Biochemist: The target is a carrier domain-containing protein from Clostridia.

Target sequence: MTTLEKLKEILSESKGEDIDITPETNFDELGFDSLDKVDIVMQIEEAYDISLGDNMQLSTVGELIQKIDEAVAAK

Starting nanobody, numbered sequentially along the chain: QLQLVESGGGLVQAGGSLRLSCTASGSVYLMGWFRQGPGKEREFVASIIVRSGSTYYVDSVKGRFTISRDNAKNTLYLQMNSLKSEDTAVYYCAAKSADSDDSGSHWGKGTRVTVSS

The two are predicted to dock like this:
């Protein structure tokens, strides 16, 4: 499963509906508030057994994918 | 509906300390503190995962702020030490309900912290 596919699952579960995303998708366009973003990061950290740090400033899905892939590679 | 009530804000001199409290009316799995300074967007400060006790902080408060929780009282705390003028903001308690039918975020009304130099 690609990182994008896994993120689609996590974000759709958080929204309670299927959502389509691309690396260019902006998180603000998805209607997530600041606490939602914390919750999403928490779920990702658990799913990949990684640490993304305490920086919660994310703008696009692609930025998040890059952070995830970097953290997975560093394990 | 889940209610969050903050307290503990006030006026304090730079270098001083304050402890904020937030009591939740129902079960939560994630709680946190956010703040909004004058003319700024609301920003993340700290969060705690209720079950594991794991904590997260924005870099600017690490070593100065401590988030904690009293599970018996369903109350979240933020101990703020070594306060700086840039910490001046309205601080909001936020939570995710443990009720699976409630997926939205819940926010308190905020408590004002003013740090004078």
């Amino acid at each position: 499963m690609t990182t994008l596919e896994k993120l689609k699952e996590i974000l759709s579960e958080s929204k309670g509906e299927d959502i389509d995303i691309t690396p260019e998708t902006n998180f603000d366009e998805l209607g997530f508030d600041s606490l939602d973003k914390v919750d999403i990061v928490m779920q990702i950290e658990e799913a990949y057994d990684i640490s993304l740090g305490d920086n919660m400033q994310l703008s696009t899905v692609g930025e998040l994918i890059q952070k995830i892939d970097e953290a997975v590679a560093a394990k | 509906q889940l209610q969050l009530v903050e307290s503990g804000g006030g006026l304090v001199q730079a270098g001083g300390s304050l402890r904020l409290s937030c009591t939740a009316s129902g079960s939560v799995y994630l709680m946190g503190w956010f703040r909004q300074g004058p003319g700024k967007e609301r920003e993340f400060v700290a969060s705690i995962i209720v079950r594991s006790g794991s904590t997260y902080y924005v870099d600017s408060v690490k070593g100065r702020f401590t988030i904690s929780r009293d599970n018996a009282k369903n109350t979240l705390y933020l101990q703020m030490n070594s306060l700086k003028s840039e910490d001046t903001a309205v601080y909001y308690c936020a939570a995710k309900s443990a009720d699976s039918d409630d997926s939205g975020s819940h926010w308190g009304k905020g408590t004002r912290v003013t740090v004078s130099s």

Structural biologist: All structures and binding effects here are computed predictions, not measurements.

Biochemist: Should I expect the binder swap Lys96Tyr to boost binding?

Structural biologist: No, expect a steep decline. Lys96 lies against the target's Leu35, Asp36 and Asp39, forming a salt bridge with Asp36. With tyrosine, no reliable pose emerges; this acidic patch may suit lysine's slender chain and charged tip. The starting design remains the baseline.

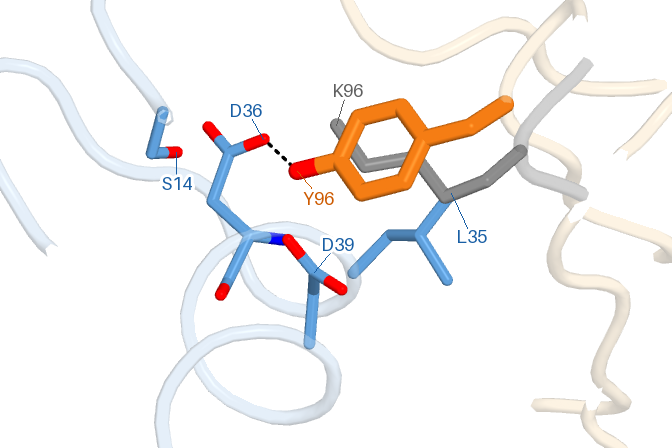
Lys96Tyr, with the old side chain gray, the new one orange, and target Ser14, Leu35, Asp36 and Asp39 blue. The close-ups each come from a single predicted structure, whose polar contacts are dashed; a bond that most other predictions lack is treated as absent in the text.

Biochemist: Does Leu30Glu improve binding, or is it a liability?

Structural biologist: It's a severe predicted liability. Leu30 rests on target Leu35, Val38 and Asp39, whereas the glutamate variant cannot be placed confidently. A carboxylate probably fits poorly beside hydrophobic side chains and another acid.

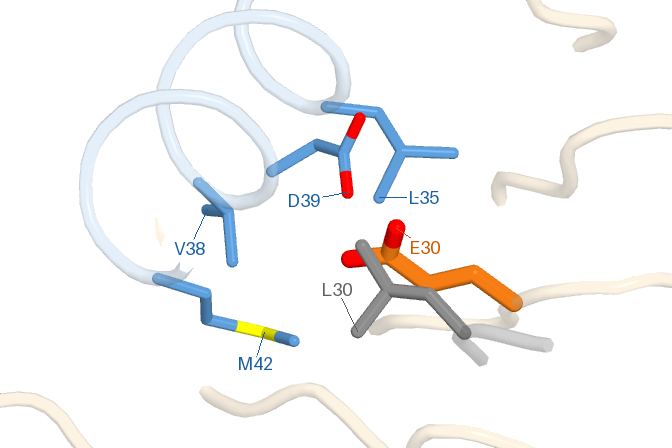
Leu30Glu with target Leu35, Val38, Asp39 and Met42.

Biochemist: Ser47Gly would impair recognition of the target. True?

Structural biologist: Not true; predicted recognition stays about steady. Serine only grazes target Val38, and glycine only grazes target Met42. Nearby packing shifts, but serine seems to contribute little. The swap is not kept.

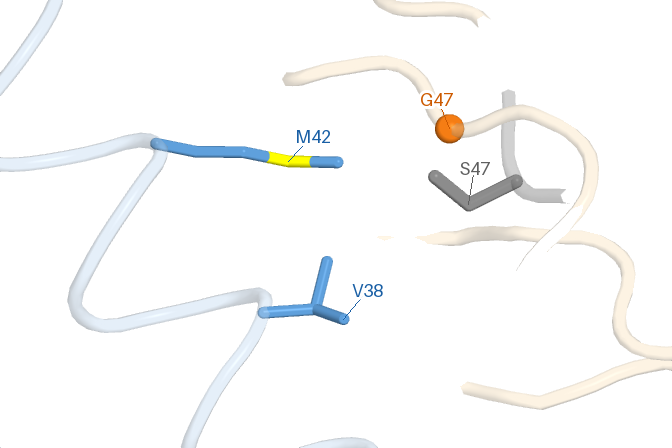
Ser47Gly with target Val38 and Met42.

Biochemist: Does Leu30Tyr make this a better or a worse binder?

Structural biologist: A far worse binder, by prediction. Leucine's fit against target Leu35, Val38 and Asp39 gives way to an uncertain pose. The aromatic ring may be too large for the space.

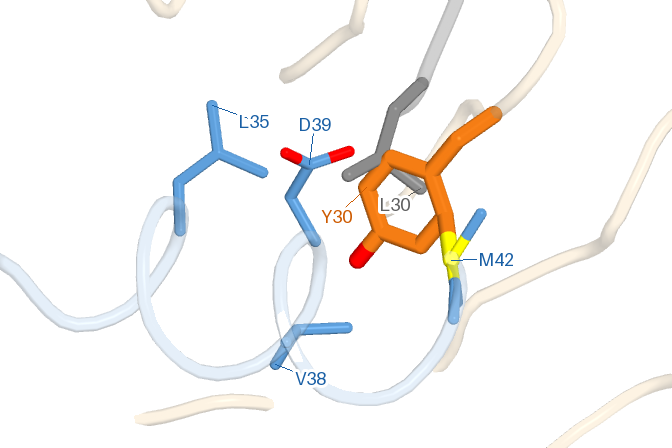
Leu30Tyr with target Leu35, Val38, Asp39 and Met42.

Biochemist: How does Ala94Leu look for binding?

Structural biologist: Poor; modelled binding deteriorates sharply. Alanine's methyl group meets target Leu35, as do the binder's Phe34 and Trp107. Leucine yields no dependable pose, plausibly because it overcrowds that cluster.

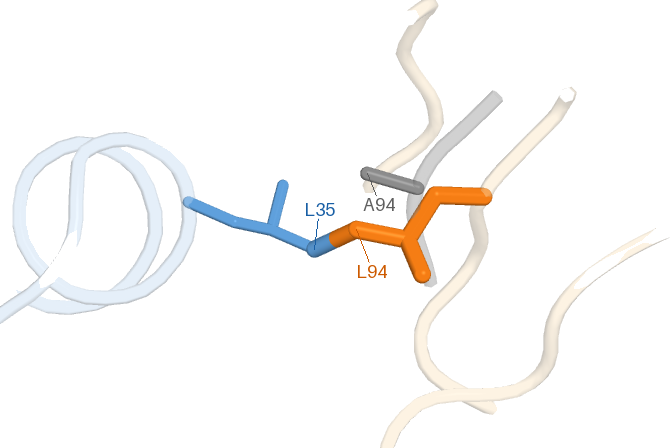
Ala94Leu with target Leu35.

Biochemist: Should I expect Tyr29Arg to boost binding?

Structural biologist: Yes, a boost is predicted. Tyrosine hydrogen-bonds to target Asp39 and leans on it and Met42. Arginine makes a salt bridge with Asp39, probably a better match for that acid. Elsewhere, binder Leu30 shifts from target Leu35 and Val38 to Met42, and binder Tyr56 trades its hydrogen bond to target Glu45 for bonds to Asp54 and the Gly53 backbone. This becomes the baseline.

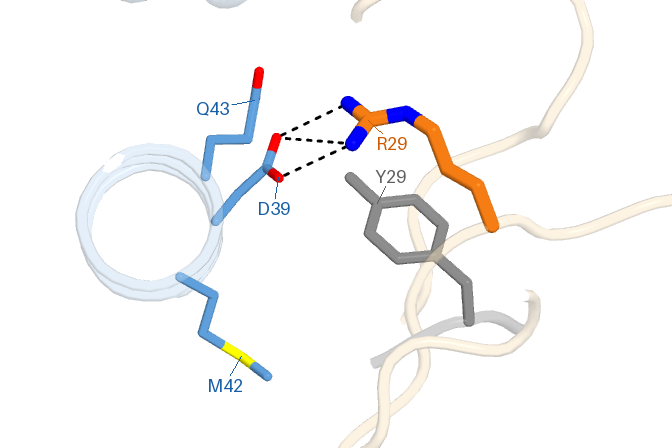
Tyr29Arg with target Asp39, Met42 and Gln43.

Biochemist: Is Lys96Met an improvement or a liability?

Structural biologist: A major liability in the predictions. Methionine resembles lysine's long stem but cannot form its salt bridge to target Asp36, and no convincing pose results. Shape alone appears insufficient.

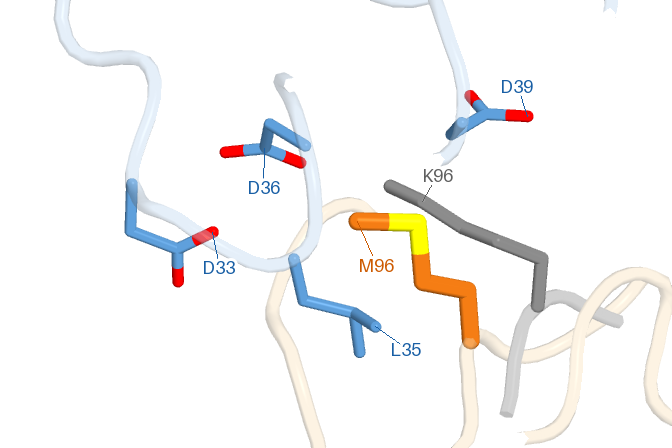
Lys96Met with target Asp33, Leu35, Asp36 and Asp39.

Biochemist: Ser52Thr would impair recognition. True?

Structural biologist: Not true; computed recognition is about the same. Serine hydrogen-bonds to target Glu46, while threonine makes no lasting contact, so that bond seems dispensable. The baseline keeps serine.

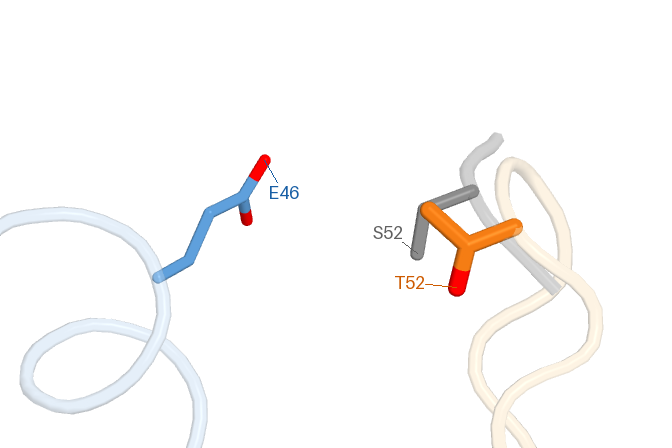
Ser52Thr with target Glu46.

Biochemist: Would Ser47His give a better or a worse binder?

Structural biologist: A worse one is predicted. Serine just brushes target Val38 and Met42. Histidine presses against Val38, but binder Phe44 loses its contact there. The binder also loses Tyr56's bond to target Gly53 and Trp107's packing against target Leu35. The added bulk probably displaces useful neighbours.

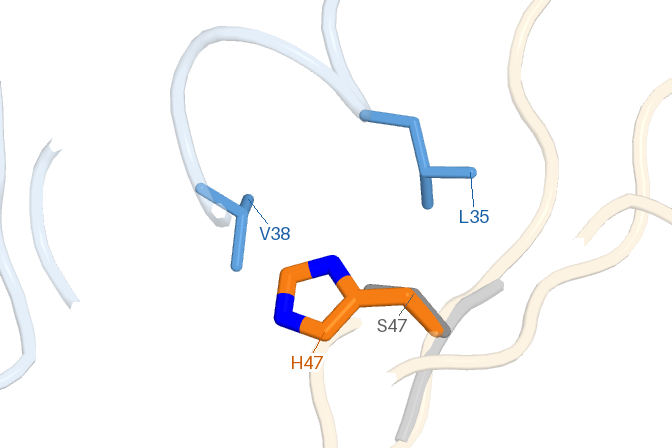
Ser47His with target Leu35 and Val38, the old binder overlaid on the new pose.

Biochemist: How does Lys96His look?

Structural biologist: Poor; predicted binding deteriorates. Histidine still touches target Leu35, Asp36 and Asp39, but a hydrogen bond replaces the salt bridge to Asp36, and binder Trp107 comes away from Leu35. A mostly neutral ring seems only a partial substitute for lysine.

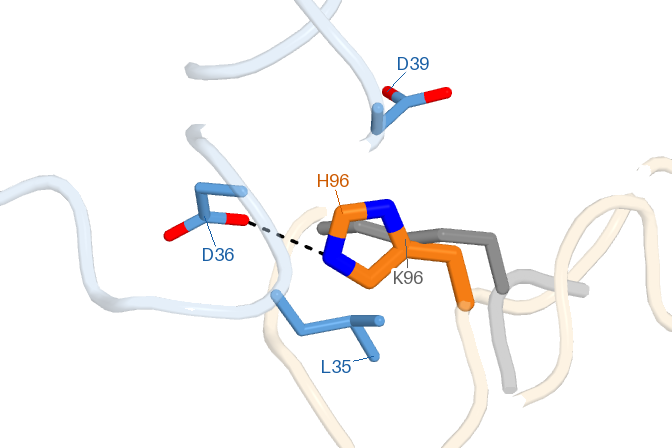
Lys96His with target Leu35, Asp36 and Asp39.

Biochemist: Should I expect a boost from Ile49Met?

Structural biologist: Yes, expect stronger binding. Isoleucine touches target Met42 and Glu46; methionine touches only Met42. Binder Leu30 moves from target Met42 back to Leu35, and binder Tyr56 loses its hydrogen bond to target Asp54. A flexible, unbranched hydrophobic chain may settle better against Met42, though the contacts don't clearly explain the gain. The baseline now carries Tyr29Arg + Ile49Met.

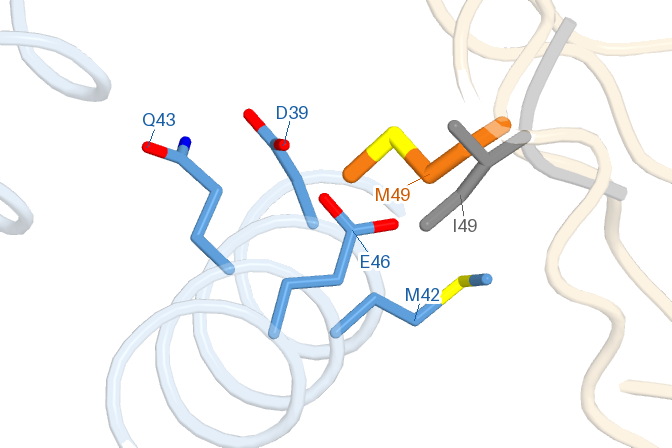
Ile49Met with target Asp39, Met42, Gln43 and Glu46.

Biochemist: Does Ser103Tyr improve binding, or is it a liability?

Structural biologist: Neither; it's predicted to be roughly neutral. Serine skims the target from Glu13 to Gly16, and tyrosine rests on Gly16. Packing at this edge apparently adds little, and serine stays.

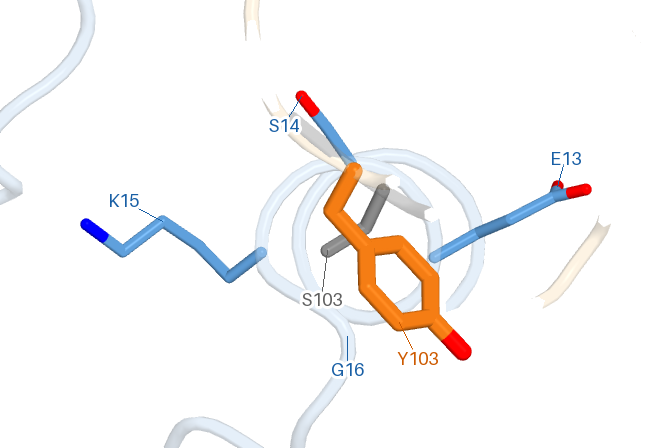
Ser103Tyr with target Glu13, Ser14, Lys15 and Gly16.

Biochemist: Leu30Thr would impair recognition. True?

Structural biologist: True, modelled recognition is badly impaired. Leucine contacts target Leu35 and Asp39. Threonine gains a hydrogen bond to Asp39 but loses Leu35, and binder Ser54 loses its bond to target Glu46. Together with the glutamate and tyrosine steps, this suggests a need for a medium-sized aliphatic side chain.

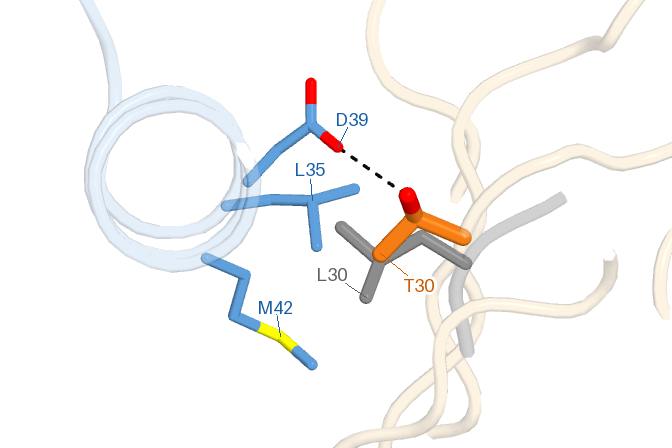
Leu30Thr with target Leu35, Asp39 and Met42.

Biochemist: Does Lys96Asp make a better or a worse binder?

Structural biologist: A worse binder, as computed. The salt bridge gives way to a negative charge near target Asp36 and Asp39, which probably repel it. Binder Ser105 loses its bond to Asp36, and binder Trp107 its contact with target Leu35. New packing, binder Met49 on target Asp39 and binder Val58 on target Asp54, evidently doesn't compensate.

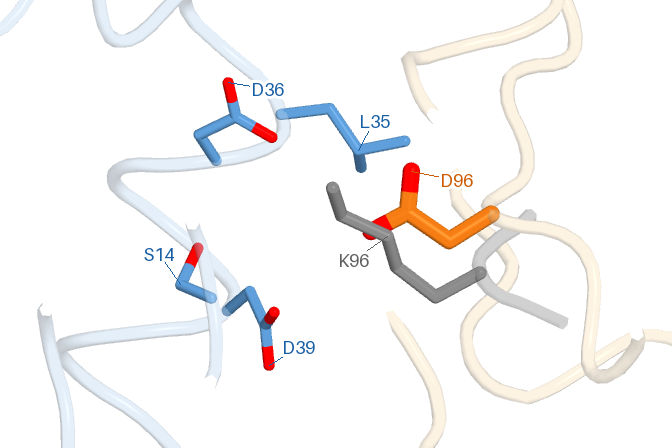
Lys96Asp with target Ser14, Leu35, Asp36 and Asp39.

Biochemist: How does Ser52Arg look for binding?

Structural biologist: Poor; binding is predicted to weaken. Serine's hydrogen bond to target Glu46 becomes a salt bridge with added packing. That looks favourable, so the contacts don't explain the decline.

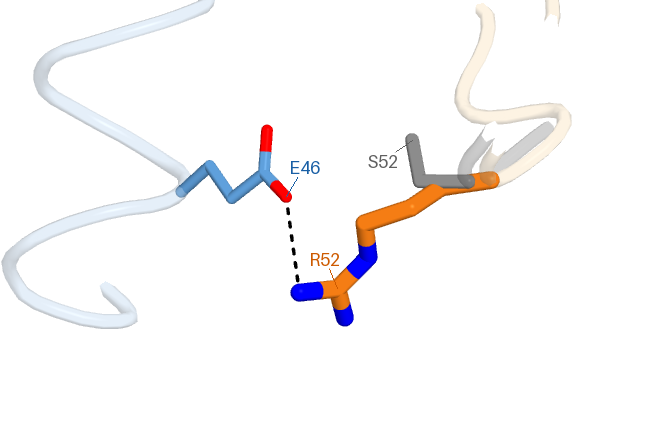
Ser52Arg with target Glu46.

Biochemist: Should I expect Met49Arg to boost binding?

Structural biologist: No, expect a large decline. Arginine retains methionine's contact with target Met42 and adds salt bridges to Asp39 and Glu46, while binder Ser54 loses its bond to Glu46. Burying a charge beside Met42 may cost more than the bridges repay.

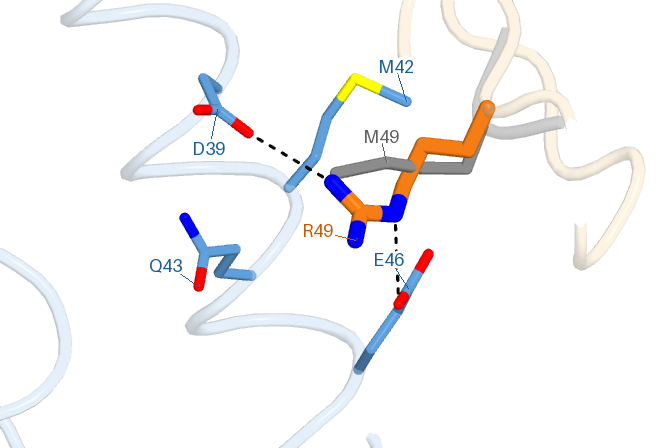
Met49Arg with target Asp39, Met42, Gln43 and Glu46.

Biochemist: Does Lys96Gly help, or is it a liability?

Structural biologist: It's a serious predicted liability. Lysine's packing and salt bridge with target Asp36 vanish, and glycine scarcely reaches target Leu35. Binder Ser105 and Trp107 lose their holds on Asp36 and Leu35, respectively. Lysine probably supplies both fit and charge, though the contacts leave unclear why aspartate does less harm than glycine.

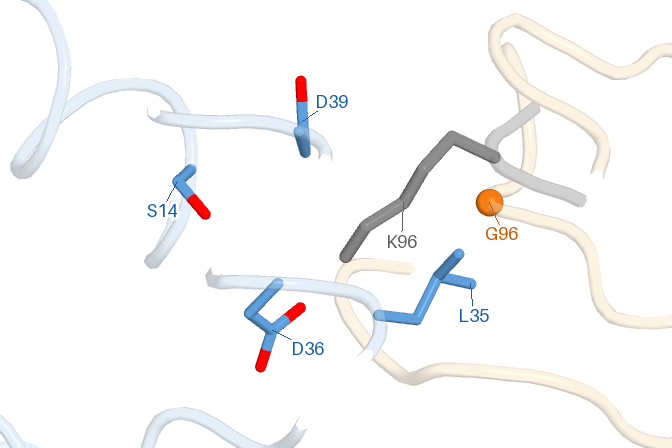
Lys96Gly with target Ser14, Leu35, Asp36 and Asp39.

Biochemist: Tyr56Phe would impair recognition. True?

Structural biologist: Not true; predicted recognition holds about steady. Phenylalanine gives up tyrosine's contact with target Val41 and its hydrogen bond to the Gly53 backbone, yet still lies against Met42, Gly53 and Asp54. The ring seems to matter more than the hydroxyl. The baseline keeps tyrosine.

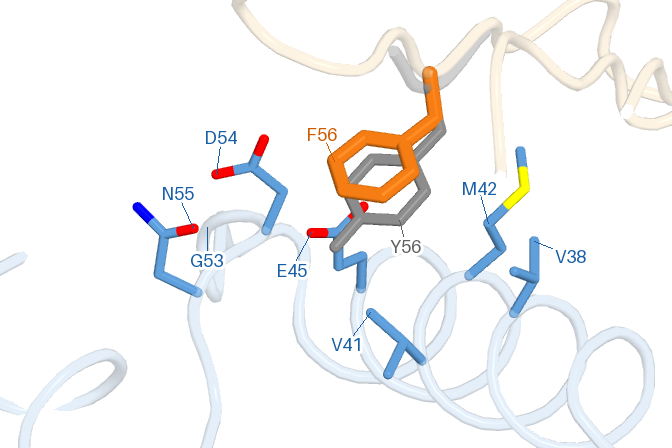
Tyr56Phe with target residues including Val41, Met42, Gly53 and Asp54.

Biochemist: Which design comes out best overall?

Structural biologist: Tyr29Arg + Ile49Met, which is predicted to bind far better than the starting design, with moderate confidence in its modelled interface.

Its sequence: QLQLVESGGGLVQAGGSLRLSCTASGSVRLMGWFRQGPGKEREFVASIMVRSGSTYYVDSVKGRFTISRDNAKNTLYLQMNSLKSEDTAVYYCAAKSADSDDSGSHWGKGTRVTVSS

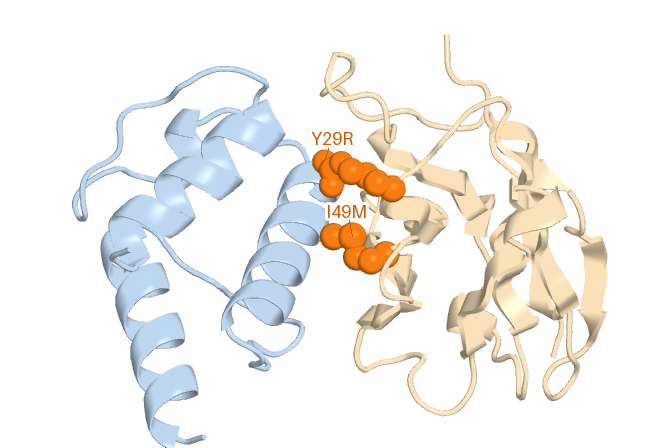
The whole final complex, with the target pale blue, the binder pale orange, and the Tyr29Arg + Ile49Met side chains as orange spheres.

Biochemist: So what does this target want from a binder?

Structural biologist: The predictions favour a close hydrophobic fit around target Leu35, Val38 and Met42, with positive charges at particular spots alongside. On the binder, that means Lys96 pairing with target Asp36 and Arg29 with target Asp39. Aliphatic Leu30, small Ala94 and aromatic Phe34 and Trp107 surround target Leu35, while Phe44 covers target Val38. Flexible Met49 and an aromatic ring at 56 meet target Met42, and binder Ser105 hydrogen-bonds to target Asp33 and Asp36.

Within the binder, they tolerate glycine at 47, threonine at 52 and tyrosine at 103, without a clear gain. They disfavour replacing Lys96, putting a polar or aromatic side chain at 30, and adding bulk at 47 or 94. They also disfavour arginine at 49 or 52: even on this acidic surface, an extra salt bridge can come with weaker predicted binding.